# Editing a nanobody against a bacterial 4Fe-4S ferredoxin-type protein

The starting design was a 120-residue nanobody (VHH), set with all three CDR loops against a largely helical face of a bacterial 4Fe-4S ferredoxin-type domain-containing protein. All structures and binding effects described here were computed, and none was measured.

Target sequence: MNSPADKVTIEKKRCKGCELCVIFCPRKRISMSAGLNAYGVRYAVFTDETGEAACNSCGFCYLVCPEVAIEIRK

Starting binder: QVQLQESGGGLVQPGGSLRLSCAASGSTYKPLIMGWYRQDPGKGRELVALINIYGRTLYAGSVKGRFTISRDNAKNTVYLEMSSLKPEDTAVYYCNAYLARPSGRLEEFWGQGTQVTVSS

Numbering runs sequentially along each chain, without an antibody scheme. The binder's CDR1 and CDR3 covered a hydrophobic patch around target Phe24 and Phe60. CDR2 lay against target Tyr62 and Leu63, with binder Asn52 and Arg56 hydrogen-bonded to the nearby backbone.

Each design was made from the best so far, the incumbent. Edited residues always belong to the binder, and their contact partners to the target.

## 1. p.Leu58Tyr and p.Gly104Asn

Leu58 in CDR2 touched Gly59 and Leu63, while Gly104 in CDR3 grazed Ile23. With both edits, predicted association was favored over the starting design, making this the incumbent. Tyr58 hydrogen-bonded to the Ser57 backbone and extended its contacts to Cys58, Tyr62 and Ile72. Asn104 settled against Ile23. Either gain could have outweighed the contacts lost by binder Ile33 and Ala100.

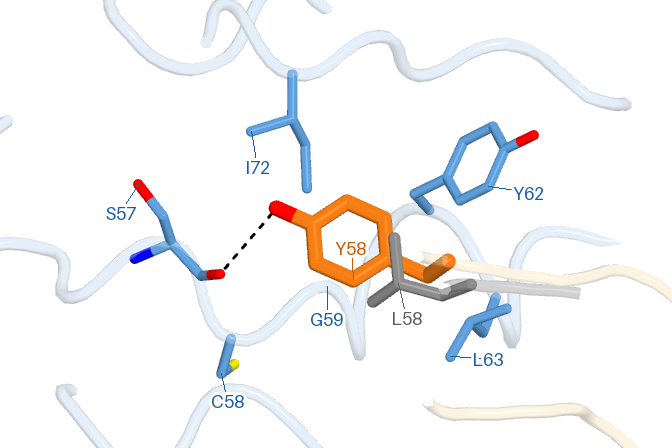
p.Leu58Tyr with target Ser57, Tyr62, Leu63 and Ile72 (old side chain gray, new orange, target blue). Dashes in these pictures mark polar contacts in a single prediction; the text goes by what most predictions agree on, which may be fewer bonds.

## 2. p.Leu32Ser, p.Leu50Gly and p.Leu106Phe

Leu32 (CDR1) and Leu106 (CDR3) rested on Phe24, and Leu50 (CDR2) on Phe60 and Leu63. Relative to the incumbent, modelled binding deteriorated sharply. No reliable pose emerged. Serine and glycine probably left hydrophobic target surface uncovered, although the bulkier Phe106 may have contributed.

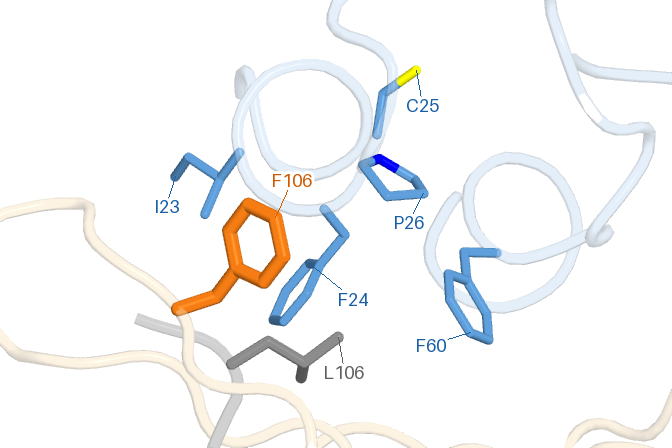
p.Leu106Phe with target Ile23, Phe24 and Phe60.

## 3. p.Ile33Tyr, p.Asn104Ser and p.Leu106Val

Ile33 in CDR1 contacted Leu63, Asn104 met Ile23, and Leu106 met Phe24. Predicted binding was greatly diminished, and the binder's placement became uncertain. Tyrosine may have crowded the central patch while the smaller CDR3 residues withdrew from it.

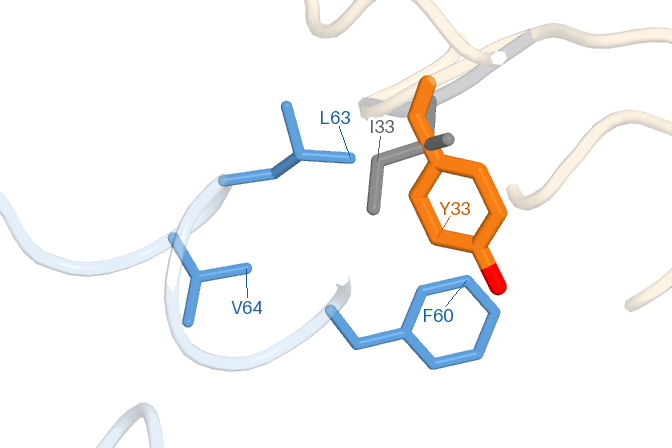
p.Ile33Tyr with target Phe60, Leu63 and Val64.

## 4. p.Leu50Ile, p.Arg56Gln and p.Tyr58Phe

In CDR2, Leu50 covered Phe60 and Leu63, while Arg56 and Tyr58 hydrogen-bonded to the backbones of Tyr62 and Ser57, respectively. Computed binding dropped steeply, leaving no dependable pose. Glutamine is shorter than arginine and phenylalanine lacks a hydroxyl, so these conservative edits may have removed both polar anchors.

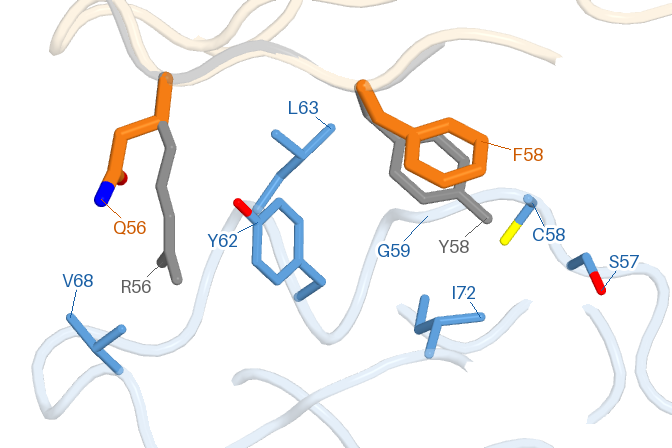
p.Tyr58Phe and p.Arg56Gln with target Ser57, Tyr62, Leu63 and Val68.

## 5. p.Leu32Phe

Leu32 lay against Phe24. With this edit, predicted association was on par with the incumbent, which was retained. Phe32 contacted Val64 instead, and binder Tyr58 lost its packing against Ser57. Trading one hydrophobic partner for another apparently gained nothing.

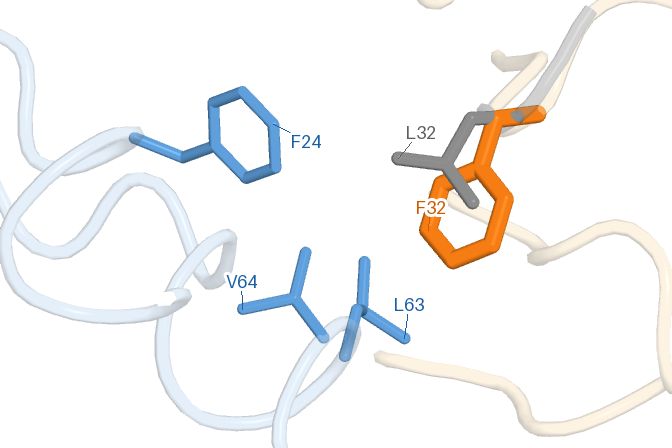
p.Leu32Phe with target Phe24, Leu63 and Val64.

## 6. p.Arg101Tyr

Arg101 in CDR3 had no persistent target contact. Modelled binding was essentially unchanged, and the edit was set aside. Tyr101 also stayed clear of the target, which likely explains the tolerance. Elsewhere, binder Tyr58 and the backbone of binder Tyr59 reached target Lys74 without evident benefit.

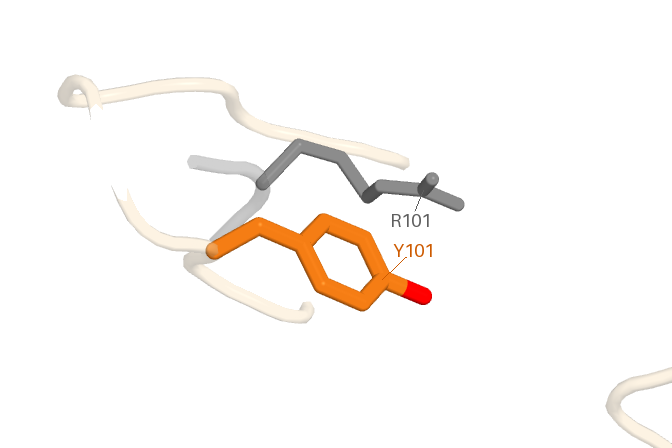
p.Arg101Tyr, with no target residue near enough to draw.

## 7. p.Leu50Thr, p.Thr57Val and p.Tyr58Gly

Leu50 touched Phe60 and Leu63, Thr57 brushed Tyr62 and Leu63, and Tyr58 stretched from Ser57 to Ile72. Expected binding was severely diminished, with no credible docking. Removing the ring and putting a small polar residue at position 50 probably stripped away much of CDR2's contact surface.

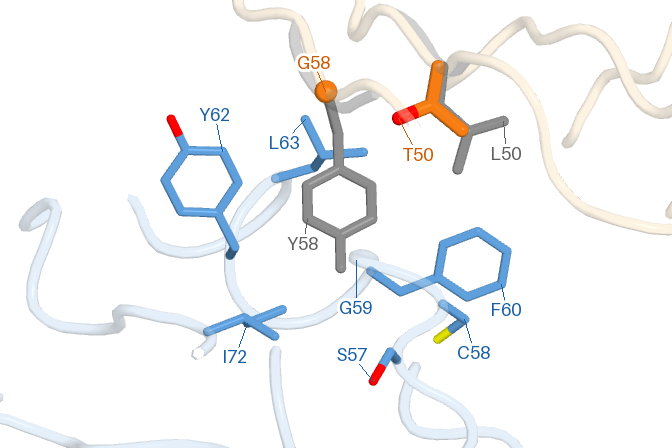
p.Tyr58Gly and p.Leu50Thr with target Ser57, Phe60, Leu63 and Ile72.

## 8. p.Leu32Asp and p.Asn52Trp

Leu32 contacted Phe24, and Asn52 hydrogen-bonded to the Leu63 backbone. Predicted binding fell heavily, and the complex lacked a trustworthy arrangement. Aspartate would bring charge to a nonpolar patch, and tryptophan would replace a compact hydrogen-bonding group with a large ring. Either could have been responsible.

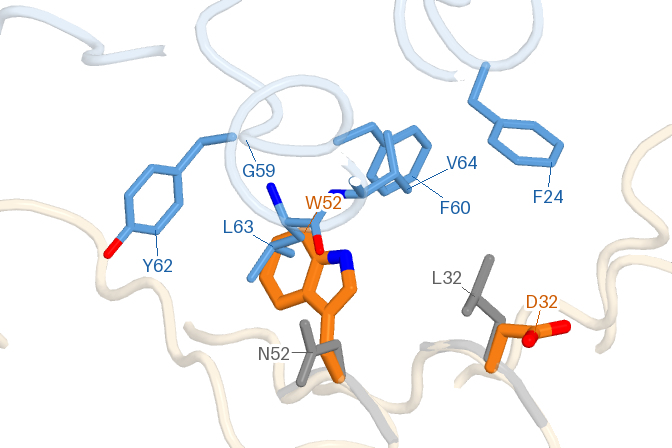
p.Asn52Trp and p.Leu32Asp with target Phe24, Leu63 and Val64.

## 9. p.Lys30Ser and p.Ala100Leu

Lys30 in CDR1 made no lasting contact, and Ala100 in CDR3 only skimmed Phe24. Modelled association was favored over the incumbent, and both edits were carried forward. Leu100 pressed against Phe24, and binder Ile33 regained Phe24 and Val64, while Ser30 stayed off the target. Fuller hydrophobic packing was the likely cause, although neither edit was tested alone.

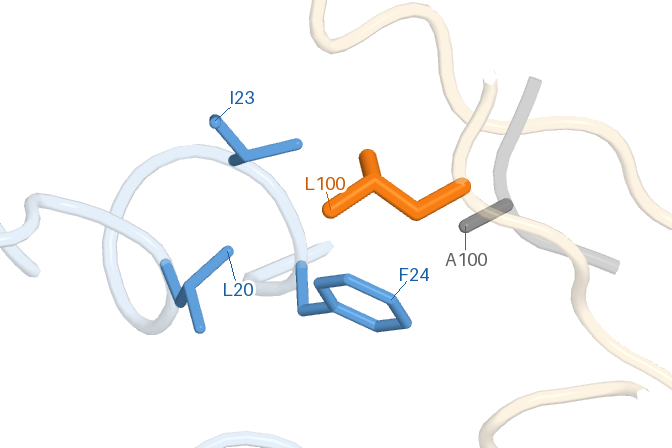
p.Ala100Leu with target Leu20, Ile23 and Phe24.

## 10. p.Leu100Val, p.Asn104Tyr and p.Leu106Tyr

Leu100 touched Phe24, Asn104 touched Ile23, and Leu106 touched both. Relative to the incumbent, predicted binding deteriorated. Each new residue kept the same partners, while binder Arg56 lost contact with Leu63. The contacts did not clearly explain the decline.

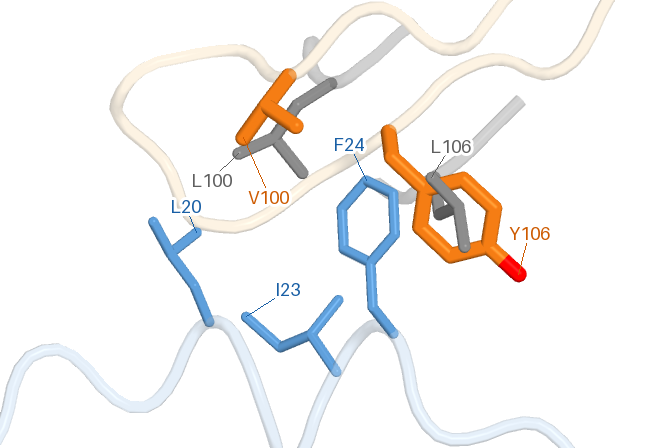
p.Leu106Tyr and p.Leu100Val with target Leu20, Ile23 and Phe24.

## 11. p.Asn52Asp and p.Tyr58His

Asn52 and Tyr58 hydrogen-bonded to the backbones of Leu63 and Ser57, respectively. Computed binding was greatly diminished, and no convincing pose was found. Aspartate's side chain cannot donate a hydrogen bond to a backbone carbonyl, and histidine has less reach than tyrosine, so both bonds may have failed.

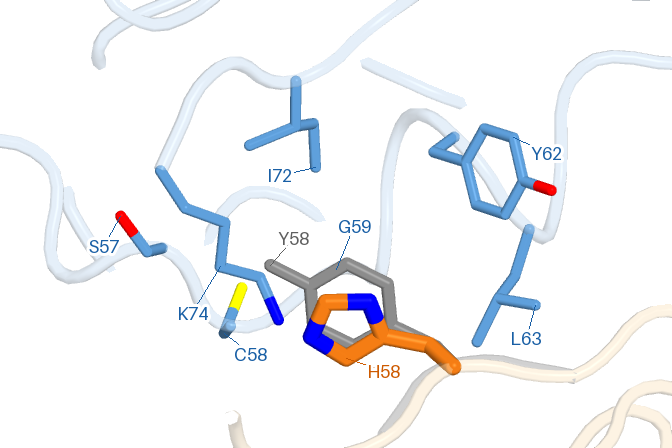
p.Tyr58His with target Ser57, Tyr62, Leu63 and Ile72.

## 12. p.Leu50Ile and p.Asn104Trp

Leu50 sat against Phe60 and Leu63, and Asn104 against Ile23. Binding dropped steeply in the model, and the pose was unresolved. Design 4 had fared similarly with Ile50, suggesting that branching near the backbone fitted poorly there, but the bulk of Trp104 remained another explanation.

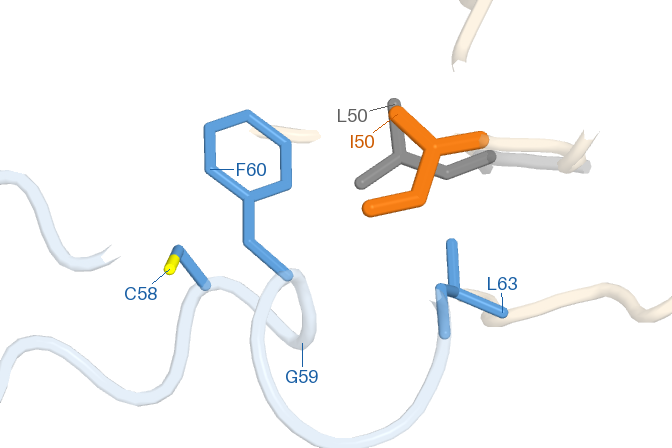
p.Leu50Ile with target Gly59, Phe60 and Leu63.

## 13. p.Leu32Arg and p.Ile33Ser

Both CDR1 residues contacted Phe24 and Val64, and Ile33 also reached Phe60 and Leu63. Predicted association was strongly disfavored relative to the incumbent, with no well-defined complex. A charged residue and a small polar one were probably poor partners for this nonpolar surface.

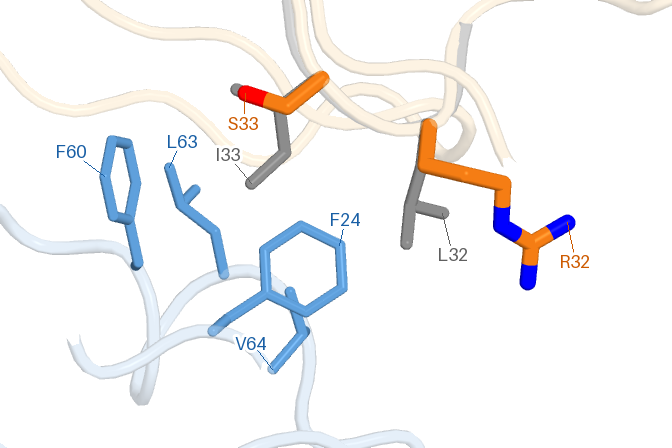
p.Ile33Ser and p.Leu32Arg with target Phe24, Phe60, Leu63 and Val64.

## 14. p.Tyr98Pro

Tyr98 in CDR3 lay against Phe24 and Phe60. Modelled binding improved, and this design became the incumbent. Pro98 kept both partners, although binder Ile33 lost Val64. The contacts left the gain unexplained, but proline may have stiffened the loop while still offering a nonpolar ring to the phenylalanines.

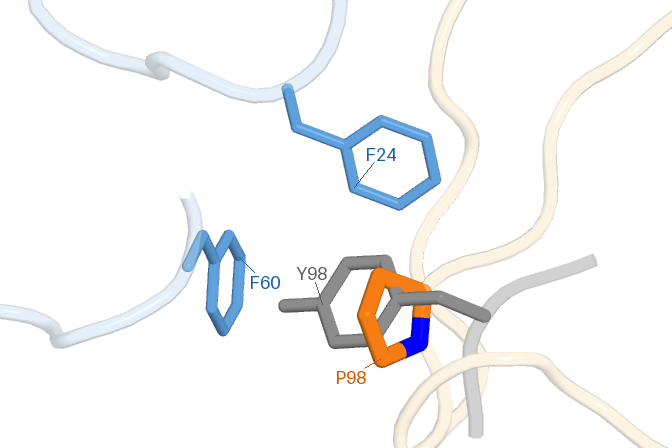
p.Tyr98Pro with target Phe24 and Phe60.

## 15. p.Ile53Thr

Ile53 in CDR2 had no consistent partner. Predicted binding was preserved at about the same level, and the incumbent stood. Thr53 likewise remained outside the interface, where added polarity presumably mattered little.

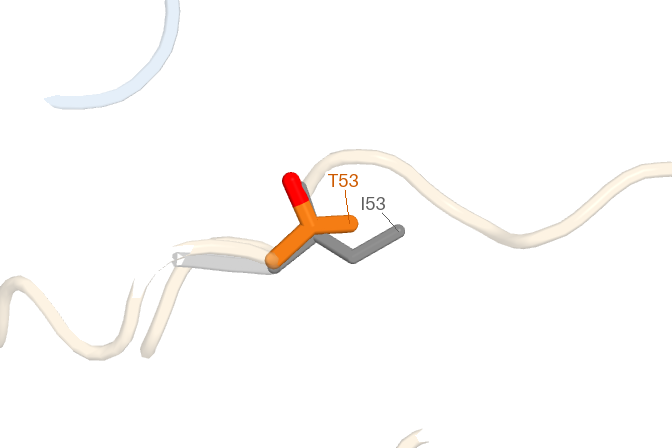
p.Ile53Thr, with no target residue near enough to draw.

## 16. p.Asn52Lys and p.Tyr58Met

Asn52 bonded to the Leu63 backbone, while Tyr58 bonded to the Ser57 backbone and covered Tyr62 and Ile72. Computed binding dropped sharply, and the binder could not be placed reliably. Lysine was probably too long for the asparagine's site, and methionine offered neither ring nor hydroxyl.

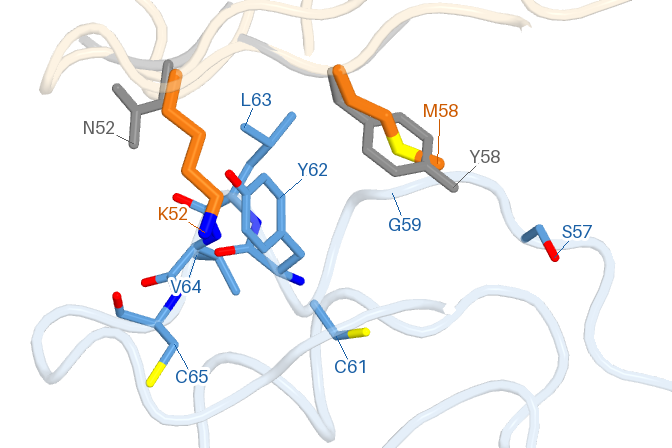
p.Tyr58Met and p.Asn52Lys with target Ser57, Tyr62 and Leu63.

## 17. p.Ile53Thr, p.Tyr59Trp and p.Arg101Tyr

Ile53 and Tyr59 (CDR2) and Arg101 (CDR3) all lacked stable target contacts. Predicted association was favored over the incumbent, and all three edits were kept. The Trp59 backbone hydrogen-bonded to Lys74, and binder Arg56 gained a hydrogen bond to Tyr62. Thr53 and Tyr101 stayed off the target and had each been neutral alone, hinting at Trp59 or the combination. Any effect was probably indirect, since design 6 had formed a backbone bond to Lys74 without benefit.

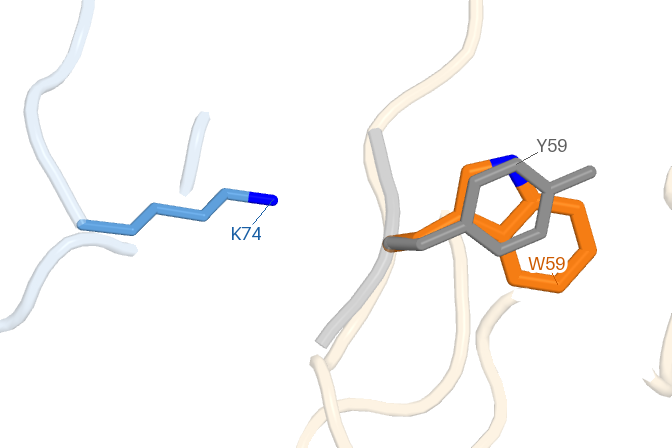
p.Tyr59Trp with target Lys74.

## 18. p.Tyr58Lys and p.Glu108Leu

Tyr58 bonded to the Ser57 backbone and spanned a surface reaching Lys74, while Glu108 in CDR3 scarcely met Phe60. Modelled binding deteriorated greatly. Leu108 did contact Phe60, but Lys58 retained only Cys58, Gly59 and Ile72, losing the Ser57 bond. The bonds gained in design 17 also vanished. Losing the ring and placing a positive charge near target Lys74 probably outweighed the new contact.

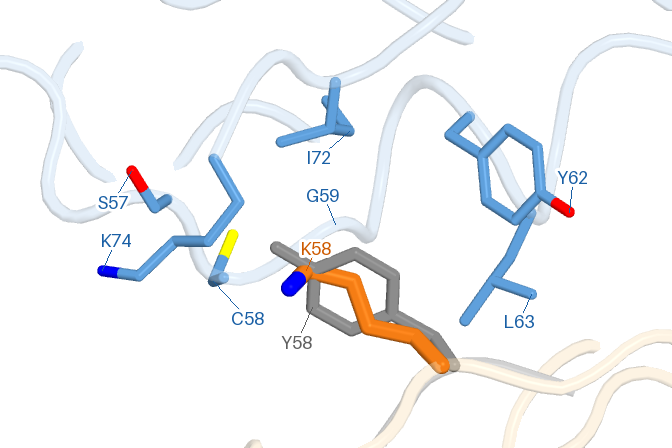
p.Tyr58Lys with target Ser57, Tyr62, Ile72 and Lys74.

## The final design and what the target wants

Design 17 was the best overall, with a confidently modelled interface and predicted binding far above the start. It carried p.Lys30Ser, p.Ile53Thr, p.Leu58Tyr, p.Tyr59Trp, p.Tyr98Pro, p.Ala100Leu, p.Arg101Tyr and p.Gly104Asn.

Final binder: QVQLQESGGGLVQPGGSLRLSCAASGSTYSPLIMGWYRQDPGKGRELVALINTYGRTYWAGSVKGRFTISRDNAKNTVYLEMSSLKPEDTAVYYCNAPLLYPSNRLEEFWGQGTQVTVSS

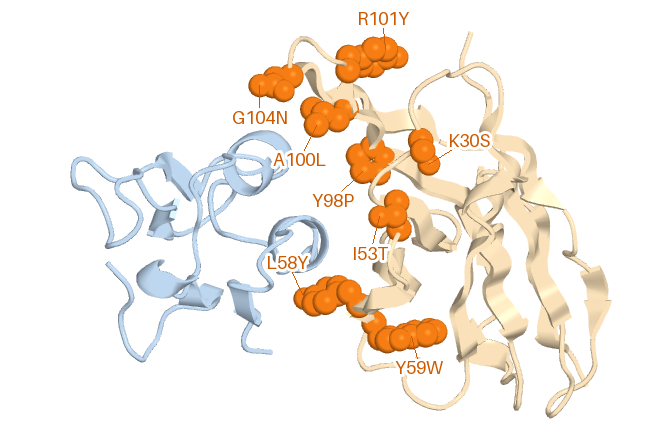
The final complex, with the target pale blue, the binder pale orange and side chains that differ from the start as orange spheres.

The predictions favored nonpolar cover for target Ile23, Phe24, Phe60 and Leu63. Binder Leu32, Ile33, Leu50, Pro98, Leu100 and Leu106 supplied it, with Asn104 alongside Ile23. Proline was preferred to tyrosine at position 98, and phenylalanine was tolerated at 32.

They also favored precise polar anchors in CDR2. Compact Asn52 bonded to the target's Leu63 backbone, and long Arg56 bonded to target Tyr62 and formed a salt bridge with Glu71. Tyr58 combined a broad aromatic face with a hydrogen bond to the target's Ser57 backbone, and the Trp59 backbone met target Lys74.

The predictions argued against small polar or charged residues at binder positions 32 and 33, and against replacing Leu50, Asn52 or Tyr58, even conservatively. Those warnings all came from combined edits, so individual blame remained uncertain.